# Fitting a minibinder to a helical surface of a Sorangium protein

How can a small protein cover greasy side chains that lie among charged ones? Burying hydrocarbon pays only when the shapes match, and a charge stripped of water needs a partner. Here a 78-residue minibinder meets that problem on the helices of a zinc ribbon domain-containing protein from Sorangium cellulosum.

Target sequence: MEQVLVEKKVLAASERLSVAQEQLDAAMQGPGGSRPDVEAMKEVSERLREARACIEQLQQHIESTAEAVPSMRHCPACGASIRAKATLCGHCWTKVSPTL

Starting binder: QQQDQEQQWFFKFFKRFFDFASIIFRTRQILEAIKKFKEALLLLKKNGFSNSDDLRDLFENLEEIYRDLKEAIKEILQ

Here is the predicted structure of the unmutated complex.
Amino acid sequence: MEQVLVEKKVLAASERLSVAQEQLDAAMQGPGGSRPDVEAMKEVSERLREARACIEQLQQHIESTAEAVPSMRHCPACGASIRAKATLCGHCWTKVSPTL
Amino acid sequence: QQQDQEQQWFFKFFKRFFDFASIIFRTRQILEAIKKFKEALLLLKKNGFSNSDDLRDLFENLEEIYRDLKEAIKEILQ
């Protein structure tokens, strides 16, 4: 459960960061280039890009180790909850094909 | 078949090492991201952008990201 909560918070942070980066980029692209502090906004953008790289590496690490929280589905024979990639239902012992 | 004590010890040691390395890597990545977000927030405040209507949503999003990352650290270290 704790690992799922970390994944959820990292995903939320990634989504919000993408929105924040777009908002900043839009602000820097304002009409006529009337931003007096464009250099400061560029520094903010660089800090966000660096943070985004850290979050992306974390997401890749989490995804490469996420086998502990597999997708779930229902067994077609008995309806028990099983892993989506399971080849055998542990409840009714029916051979099942992975979803494909 | 009889339990192989060297194999069992090796799997225990390797799993503990892998888990420890994973915790360190996750913690380090989150701490670096927090550091970069703090720098960005300080730059926004230093330049007066926190009072700008067109950047208010940006500032709020950054604060929420900062909060989420701090909560993620708490979940990893519990």

All structures and outcomes here come from computation, not experiment. Each mutant is made from, and compared with, the best design so far, called the reference. Mutations are always in the binder.

## The hydrophobic face and its margins

Q: Binder Ala33 grazes target Ala51, Cys54 and Ile55, binder Leu69 rests on target Ala13, and binder Gln78 brushes target Glu2. What do A33W, L69I and Q78I do together?

A: The mutant is predicted to bind far more weakly, and its placement is uncertain. Tryptophan may be too large for the space alanine occupies, but none of these mutations is tested alone.

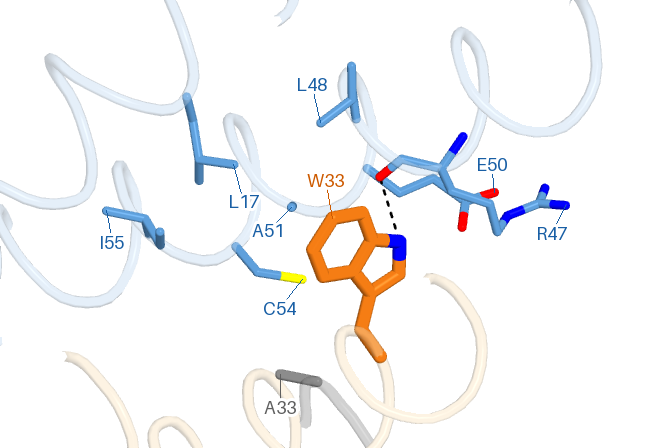
A33W near target Ala51, Cys54 and Ile55, with the old side chain gray, the new one orange and target residues blue. Only one of the repeated predictions is pictured each time, with dashes for its possible hydrogen bonds; the text goes by what most predictions agree on, which may be fewer bonds.

Q: Binder Ile65 lies against target Arg16 and Leu17, while binder Arg67 has no lasting contact. What follows from I65T with R67E?

A: Much weaker binding is predicted, with no reliable arrangement of the complex. Threonine offers less hydrocarbon to the target, though the charge reversal could also matter.

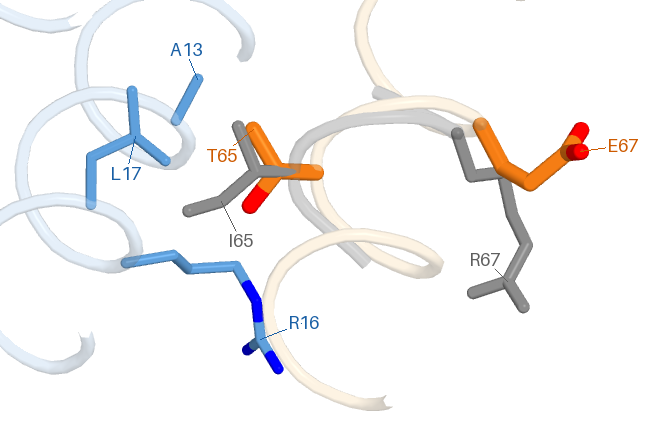
I65T and R67E, with target Ala13, Arg16 and Leu17.

Q: Binder Leu44 touches target Val44, and binder Leu62 touches target Leu48. How does the pair L44W and L62Y fare?

A: It is predicted to bind far more weakly, and the model cannot settle on a position for it. Either ring might crowd a spot that leucine already fills.

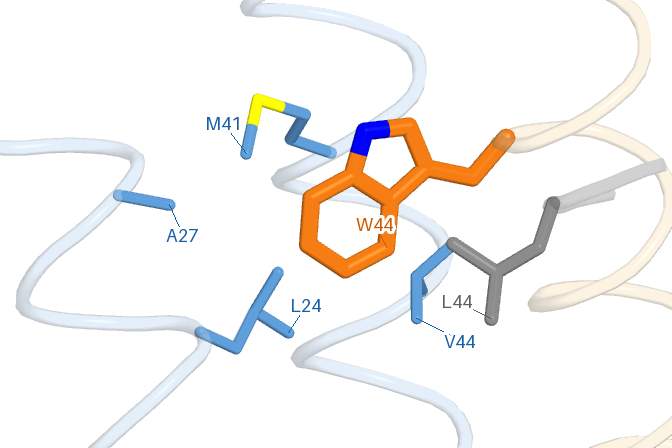
L44W, laid onto the reference's pose, with target Leu24, Ala27, Met41 and Val44.

Q: Binder Leu43 sits against target Glu43 and Val44. What does L43I change?

A: This mutant is predicted to bind more tightly and becomes the reference. Ile43 keeps both neighbors and adds target Ala40. The isomers have the same size, so the gain probably comes from shape: isoleucine branches closer to the backbone.

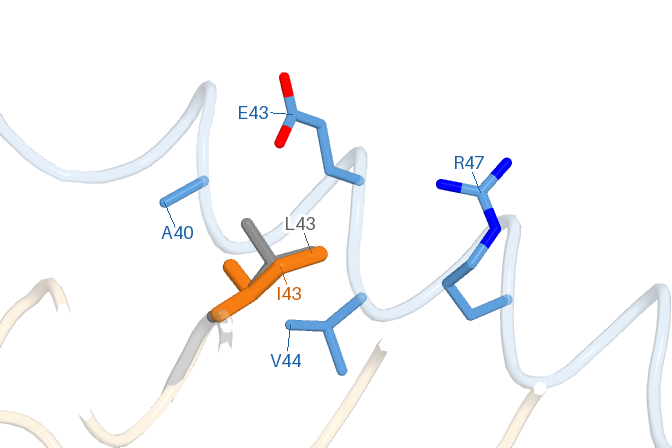
L43I beside target Ala40, Glu43, Val44 and Arg47.

Q: Binder Asp57 only skims target Gln23. What is the effect of D57S?

A: Predicted binding is essentially unchanged, so the reference stays. Ser57 hydrogen-bonds to target Gln23, while the salt bridge from binder Asp54 to target Arg35 disappears. These may cancel, or both may be worth little in competition with water.

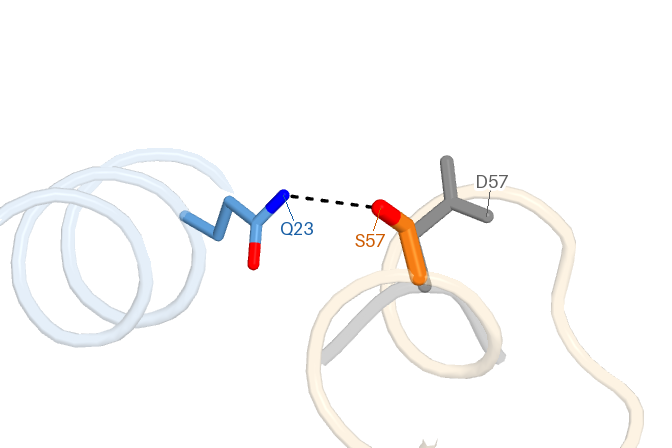
D57S next to target Gln23.

Q: Binder Ile43 covers target Ala40, Glu43 and Val44, binder Ala72 meets target Lys9, and binder Ile76 meets target Val6. What about I43M, A72Q and I76W?

A: The combination is predicted to bind much more weakly and has no trustworthy docked structure. Flexible methionine may lose the fit of isoleucine, but the other mutations could equally be responsible.

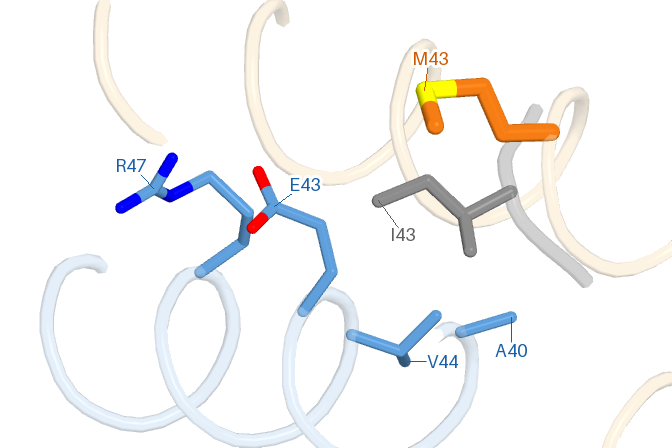
I43M with target Ala40, Glu43, Val44 and Arg47.

Q: Binder Gln29 hydrogen-bonds to target Gln57. Binder Lys36 touches target Ala51 and pairs with target Glu50, close to the like charge of target Arg47. Binder Leu58 nestles against target Ala20, Gln23 and Leu24. What happens with Q29Y, K36E and L58F?

A: Binding is predicted to be far weaker. Tyr29 lies on target Gln57 and Leu58, and Phe58 extends to target Leu48. Glu36 pairs with target Arg47, but the bridge to Glu50 goes, as does binder Glu39's bridge to Arg47. Binder Phe37 also leaves target Ile55. The new contacts seem to come at the expense of established ones.

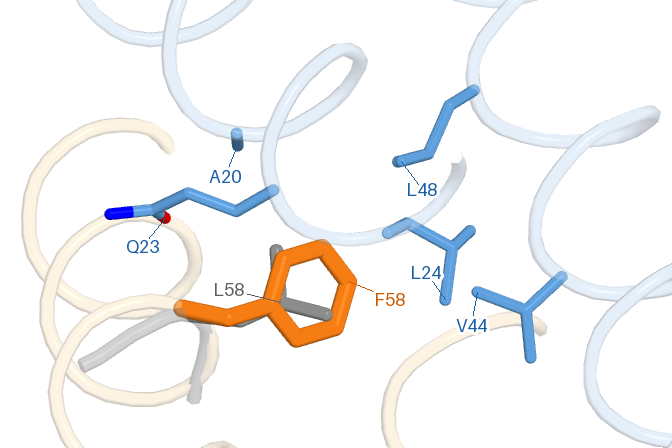
L58F among target Ala20, Gln23, Leu24, Val44 and Leu48.

## The patch around target His61

Q: Binder Ser22 hydrogen-bonds to target His61. What does S22M bring?

A: The mutant is predicted to bind about as well as the reference and is not kept. Met22 leans on target His61 and Thr65, while binder Arg26 gains a hydrogen bond to His61 and contact with target Ile62. One adequate arrangement apparently replaces another.

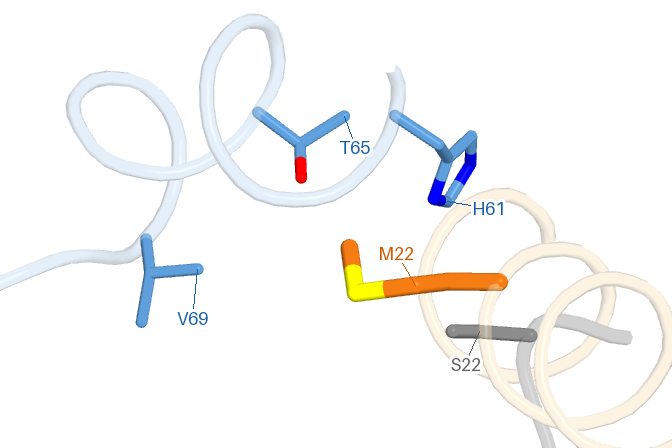
S22M near target His61, Thr65 and Val69.

Q: Binder Asp19 has no steady partner, and binder Arg26 lies across target Leu58 and His61. How do D19E and R26I perform?

A: Tighter binding is predicted, and both mutations enter the reference. Glu19 still has no regular contact. Ile26 keeps arginine's neighbors, and binder Gln29 now touches target Leu58. A compact, uncharged side chain plausibly suits this leucine better than a long charged one, although the pair does not isolate R26I.

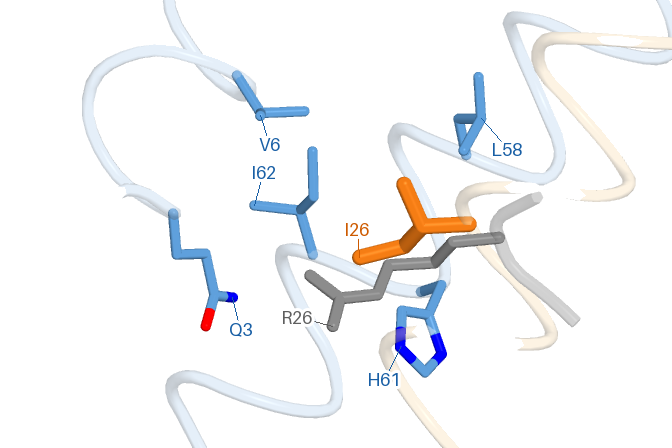
R26I with target residues including Leu58, His61 and Ile62.

## The connecting loop and helix 2

Q: Binder Glu39 forms a salt bridge with target Arg47 near the like-charged target Glu50, and binder Leu58 contacts target Ala20, Gln23 and Leu24. What results from E39M with L58M?

A: The mutant is predicted to bind far more weakly, in no well-defined orientation. Methionine cannot supply the salt bridge or copy leucine's branched shape, and either loss might matter.

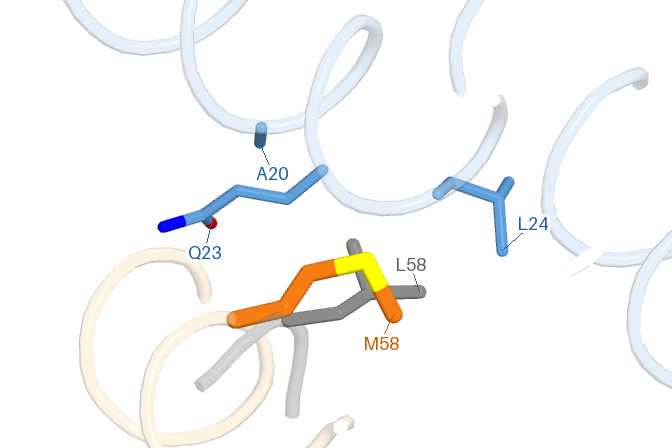
L58M facing target Ala20, Gln23 and Leu24.

Q: Binder Phe49 touches target Asp37 and Met41, binder Glu64 touches target Arg16, and binder Ile76 touches target Val6. What do F49W, E64Y and I76W do?

A: Predicted binding hardly moves, and the reference stands. Trp49 adds target Ala40, Tyr64 stays on Arg16, and Trp76 adds target Glu2, while binder Glu71 loses its salt bridge to target Lys9. These sites seem to have room for large rings, so I76W alone is unlikely to explain the earlier loss with I43M and A72Q.

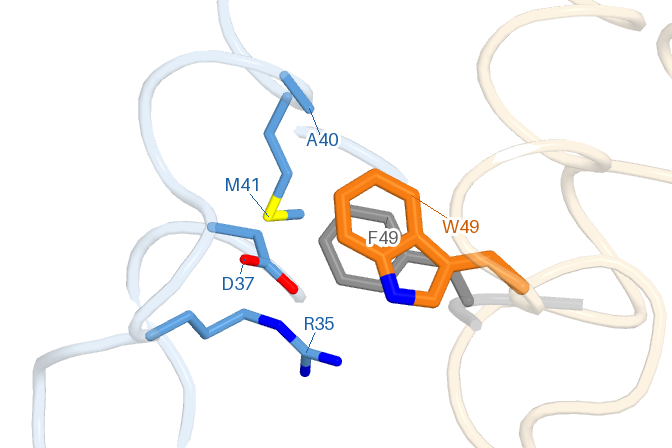
F49W beside target Arg35, Asp37, Ala40 and Met41.

Q: Binder Glu19 makes no consistent contact, while binder Leu58 sits on target Ala20, Gln23 and Leu24. What comes of E19Q and L58H?

A: A large drop in binding is predicted. The binder shifts, His58 retains only target Gln23, and binder Phe37 loses target Ala51 and Ile55. A polar ring at a mostly hydrophobic site is the likelier cause.

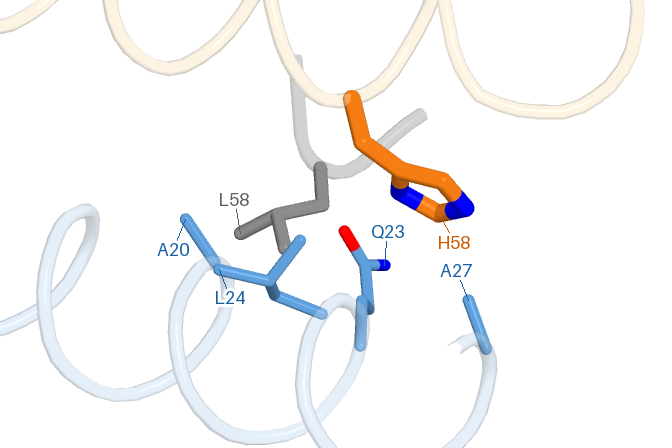
L58H with target Ala20, Gln23, Leu24 and Ala27.

Q: Binder Asp54 pairs with target Arg35, binder Leu58 covers target Ala20, Gln23 and Leu24, and binder Ala72 meets target Lys9. How do D54E, L58F and A72I fare?

A: The mutant is predicted to bind more weakly. Glu54 loses the salt bridge and only brushes the target. Phe58 adds target Val44 and Leu48, and Ile72 adds target Val6 and Val10. Yet binder Phe37, Ile65 and Ile76 lose target Ile55, Ala13 and Val6, respectively. Phe37 loses Ile55 in both Phe58 mutants, suggesting that the ring displaces neighboring packing.

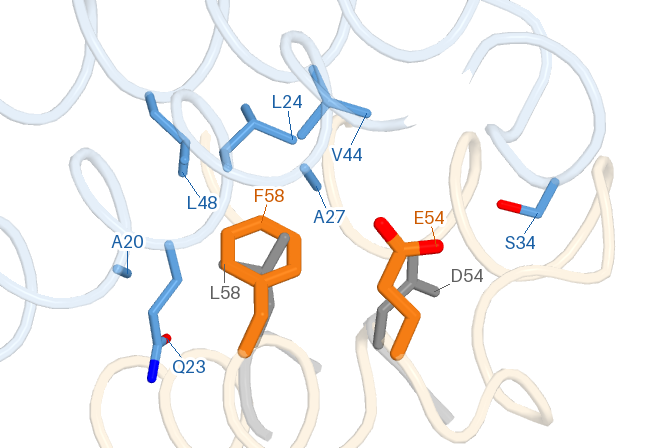
L58F and D54E with target residues including Leu24, Ala27, Ser34 and Leu48.

Q: Binder Ile65 now spans target Ala13, Arg16 and Leu17. What does I65T do alone?

A: Weaker binding is predicted. Thr65 keeps only target Ala13, and a new contact between that alanine and binder Leu69 does not compensate. The shorter, polar side chain probably leaves Leu17 and the hydrocarbon stem of Arg16 less well covered, which may also contribute to the earlier loss with R67E.

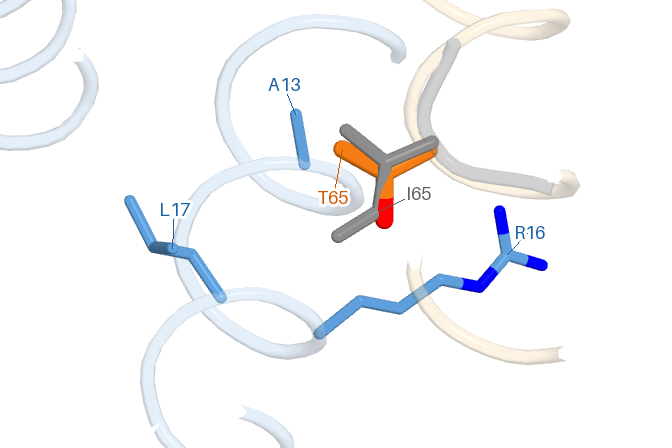
I65T opposite target Ala13, Arg16 and Leu17.

Q: Binder Phe49 rests on target Asp37 and Met41, binder Asp54 bridges to target Arg35, and binder Ala72 touches target Lys9. What follows from F49L, D54K and A72L?

A: This mutant is predicted to bind more tightly, and all three mutations carry forward. Leu49 keeps only Asp37, Lys54 trades the salt bridge for contact with target Ala27, and Leu72 adds target Val6. Binder Phe25 gains target Gln57, while binder Glu71 loses its bridge to Lys9. Extra hydrophobic contact may outweigh the lost ion pairs, but no single mutation can be credited.

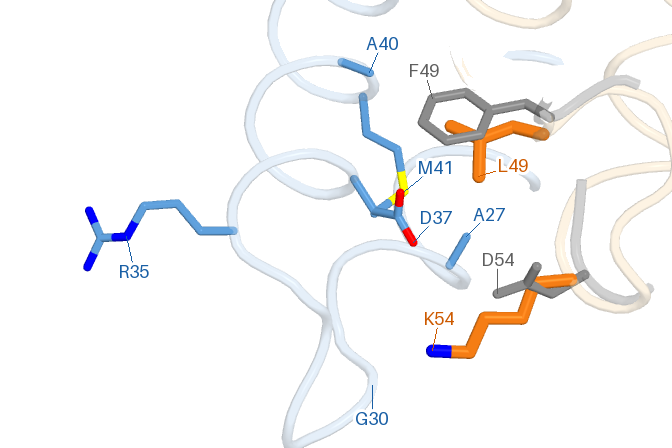
F49L and D54K with target residues including Ala27, Arg35, Asp37 and Met41.

## Helix 1 and its neighbors across the interface

Q: Binder Ile30 touches target Leu58, binder Glu32 touches target Cys54, and binder Leu55 touches target Ala27 and Met41. What is the effect of I30H, E32R and L55V?

A: The prediction is for weaker binding. His30 and Arg32 keep the same partners, but Val55 scarcely reaches Ala27 or Met41. Shortening that side chain may loosen the loop's hold, and histidine may be a poorer match for target Leu58.

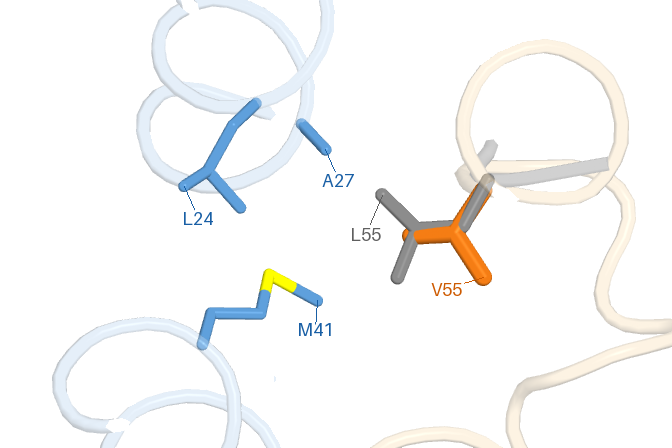
L55V near target Leu24, Ala27 and Met41.

Q: Binder Phe18 has no stable target contact, and binder Gln29 lies against target Gln57 and Leu58. What do F18V and Q29K change?

A: Predicted binding stays level, and neither is kept. Val18 remains without a partner. Lys29 keeps both neighbors and hydrogen-bonds to target Gln57, but binder Phe25 loses that glutamine and binder Glu32 loses target Cys54. This looks like an even exchange.

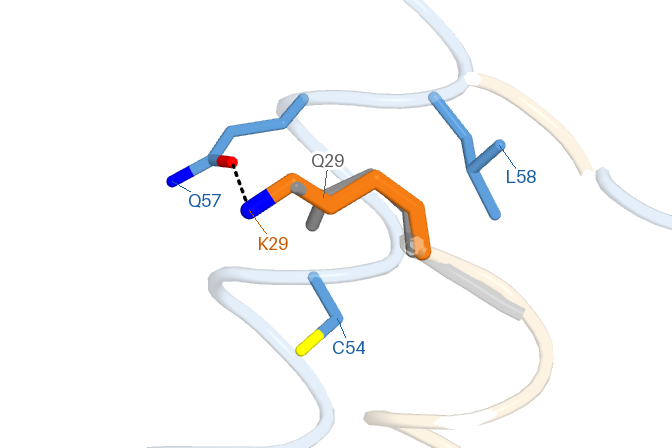
Q29K beside target Cys54, Gln57 and Leu58.

Q: Binder Phe37 contacts target Leu17, Leu48, Ala51 and Ile55, and binder Leu58 contacts target Ala20, Gln23 and Leu24. Binder Asn61 hydrogen-bonds to target Gln23 and the backbone of target Arg16. What happens with F37W, L58V and N61Y?

A: The mutant is predicted to bind far more weakly. Trp37 keeps only Leu17, and Val58 only Gln23. Tyr61 lies on target Arg16, Val19 and Ala20 without asparagine's hydrogen bonds. The central fit seems disrupted at several points, so the blame cannot be divided.

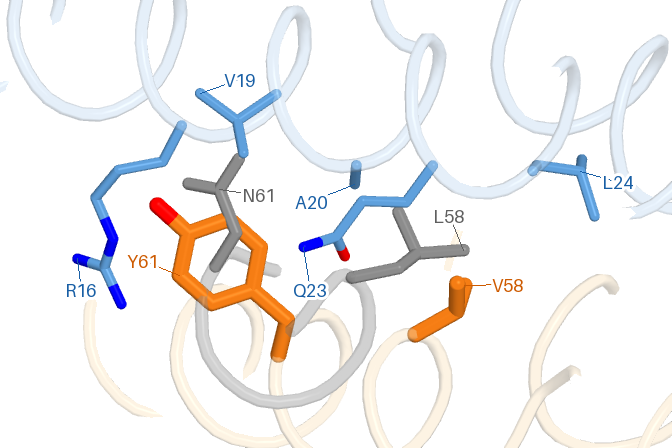
N61Y and L58V with target Arg16, Val19, Ala20, Gln23 and Leu24.

## What this target wants from a binder

The best design overall carries D19E, R26I, L43I, F49L, D54K and A72L. It has a confidently modelled interface and is predicted to bind far more tightly than the starting binder.

Final binder: QQQDQEQQWFFKFFKRFFEFASIIFITRQILEAIKKFKEALLILKKNGLSNSDKLRDLFENLEEIYRDLKELIKEILQ

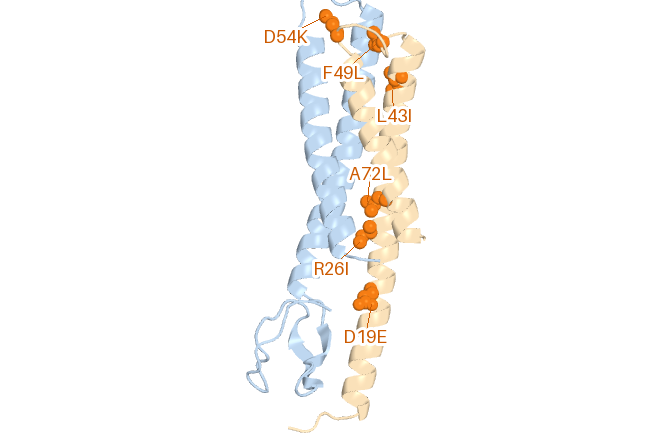
The final complex, with the target pale blue, the binder pale orange and the side chains that differ from the start as orange spheres.

The predictions favor a closely fitted hydrophobic center. Binder Phe37 spans target Leu17, Leu48, Ala51 and Ile55, with binder Leu44 and Leu62 on target Val44 and Leu48. Binder Leu58 covers target Ala20 and Leu24, and every mutant replacing it fares worse, though always with other mutations present. Single mutations give the clearest evidence: isoleucine is preferred to leucine at binder position 43 and to threonine at 65.

Farther out, the predictions favor aliphatic side chains such as binder Ile26 by target Leu58, binder Leu55 by target Met41 and binder Leu72 by target Val6, each judged only in combination. The favored design also keeps binder Lys36 and Glu39 paired with target Glu50 and Arg47, and the hydrogen bonds of binder Asn61. The salt bridges to target Arg35 and Lys9 appear dispensable.

The changes to avoid, by these predictions, are bulkier rings in the center and shorter or more polar side chains at binder positions 58 and 65. Large rings at binder positions 49, 64 and 76 are tolerated together but bring no predicted gain.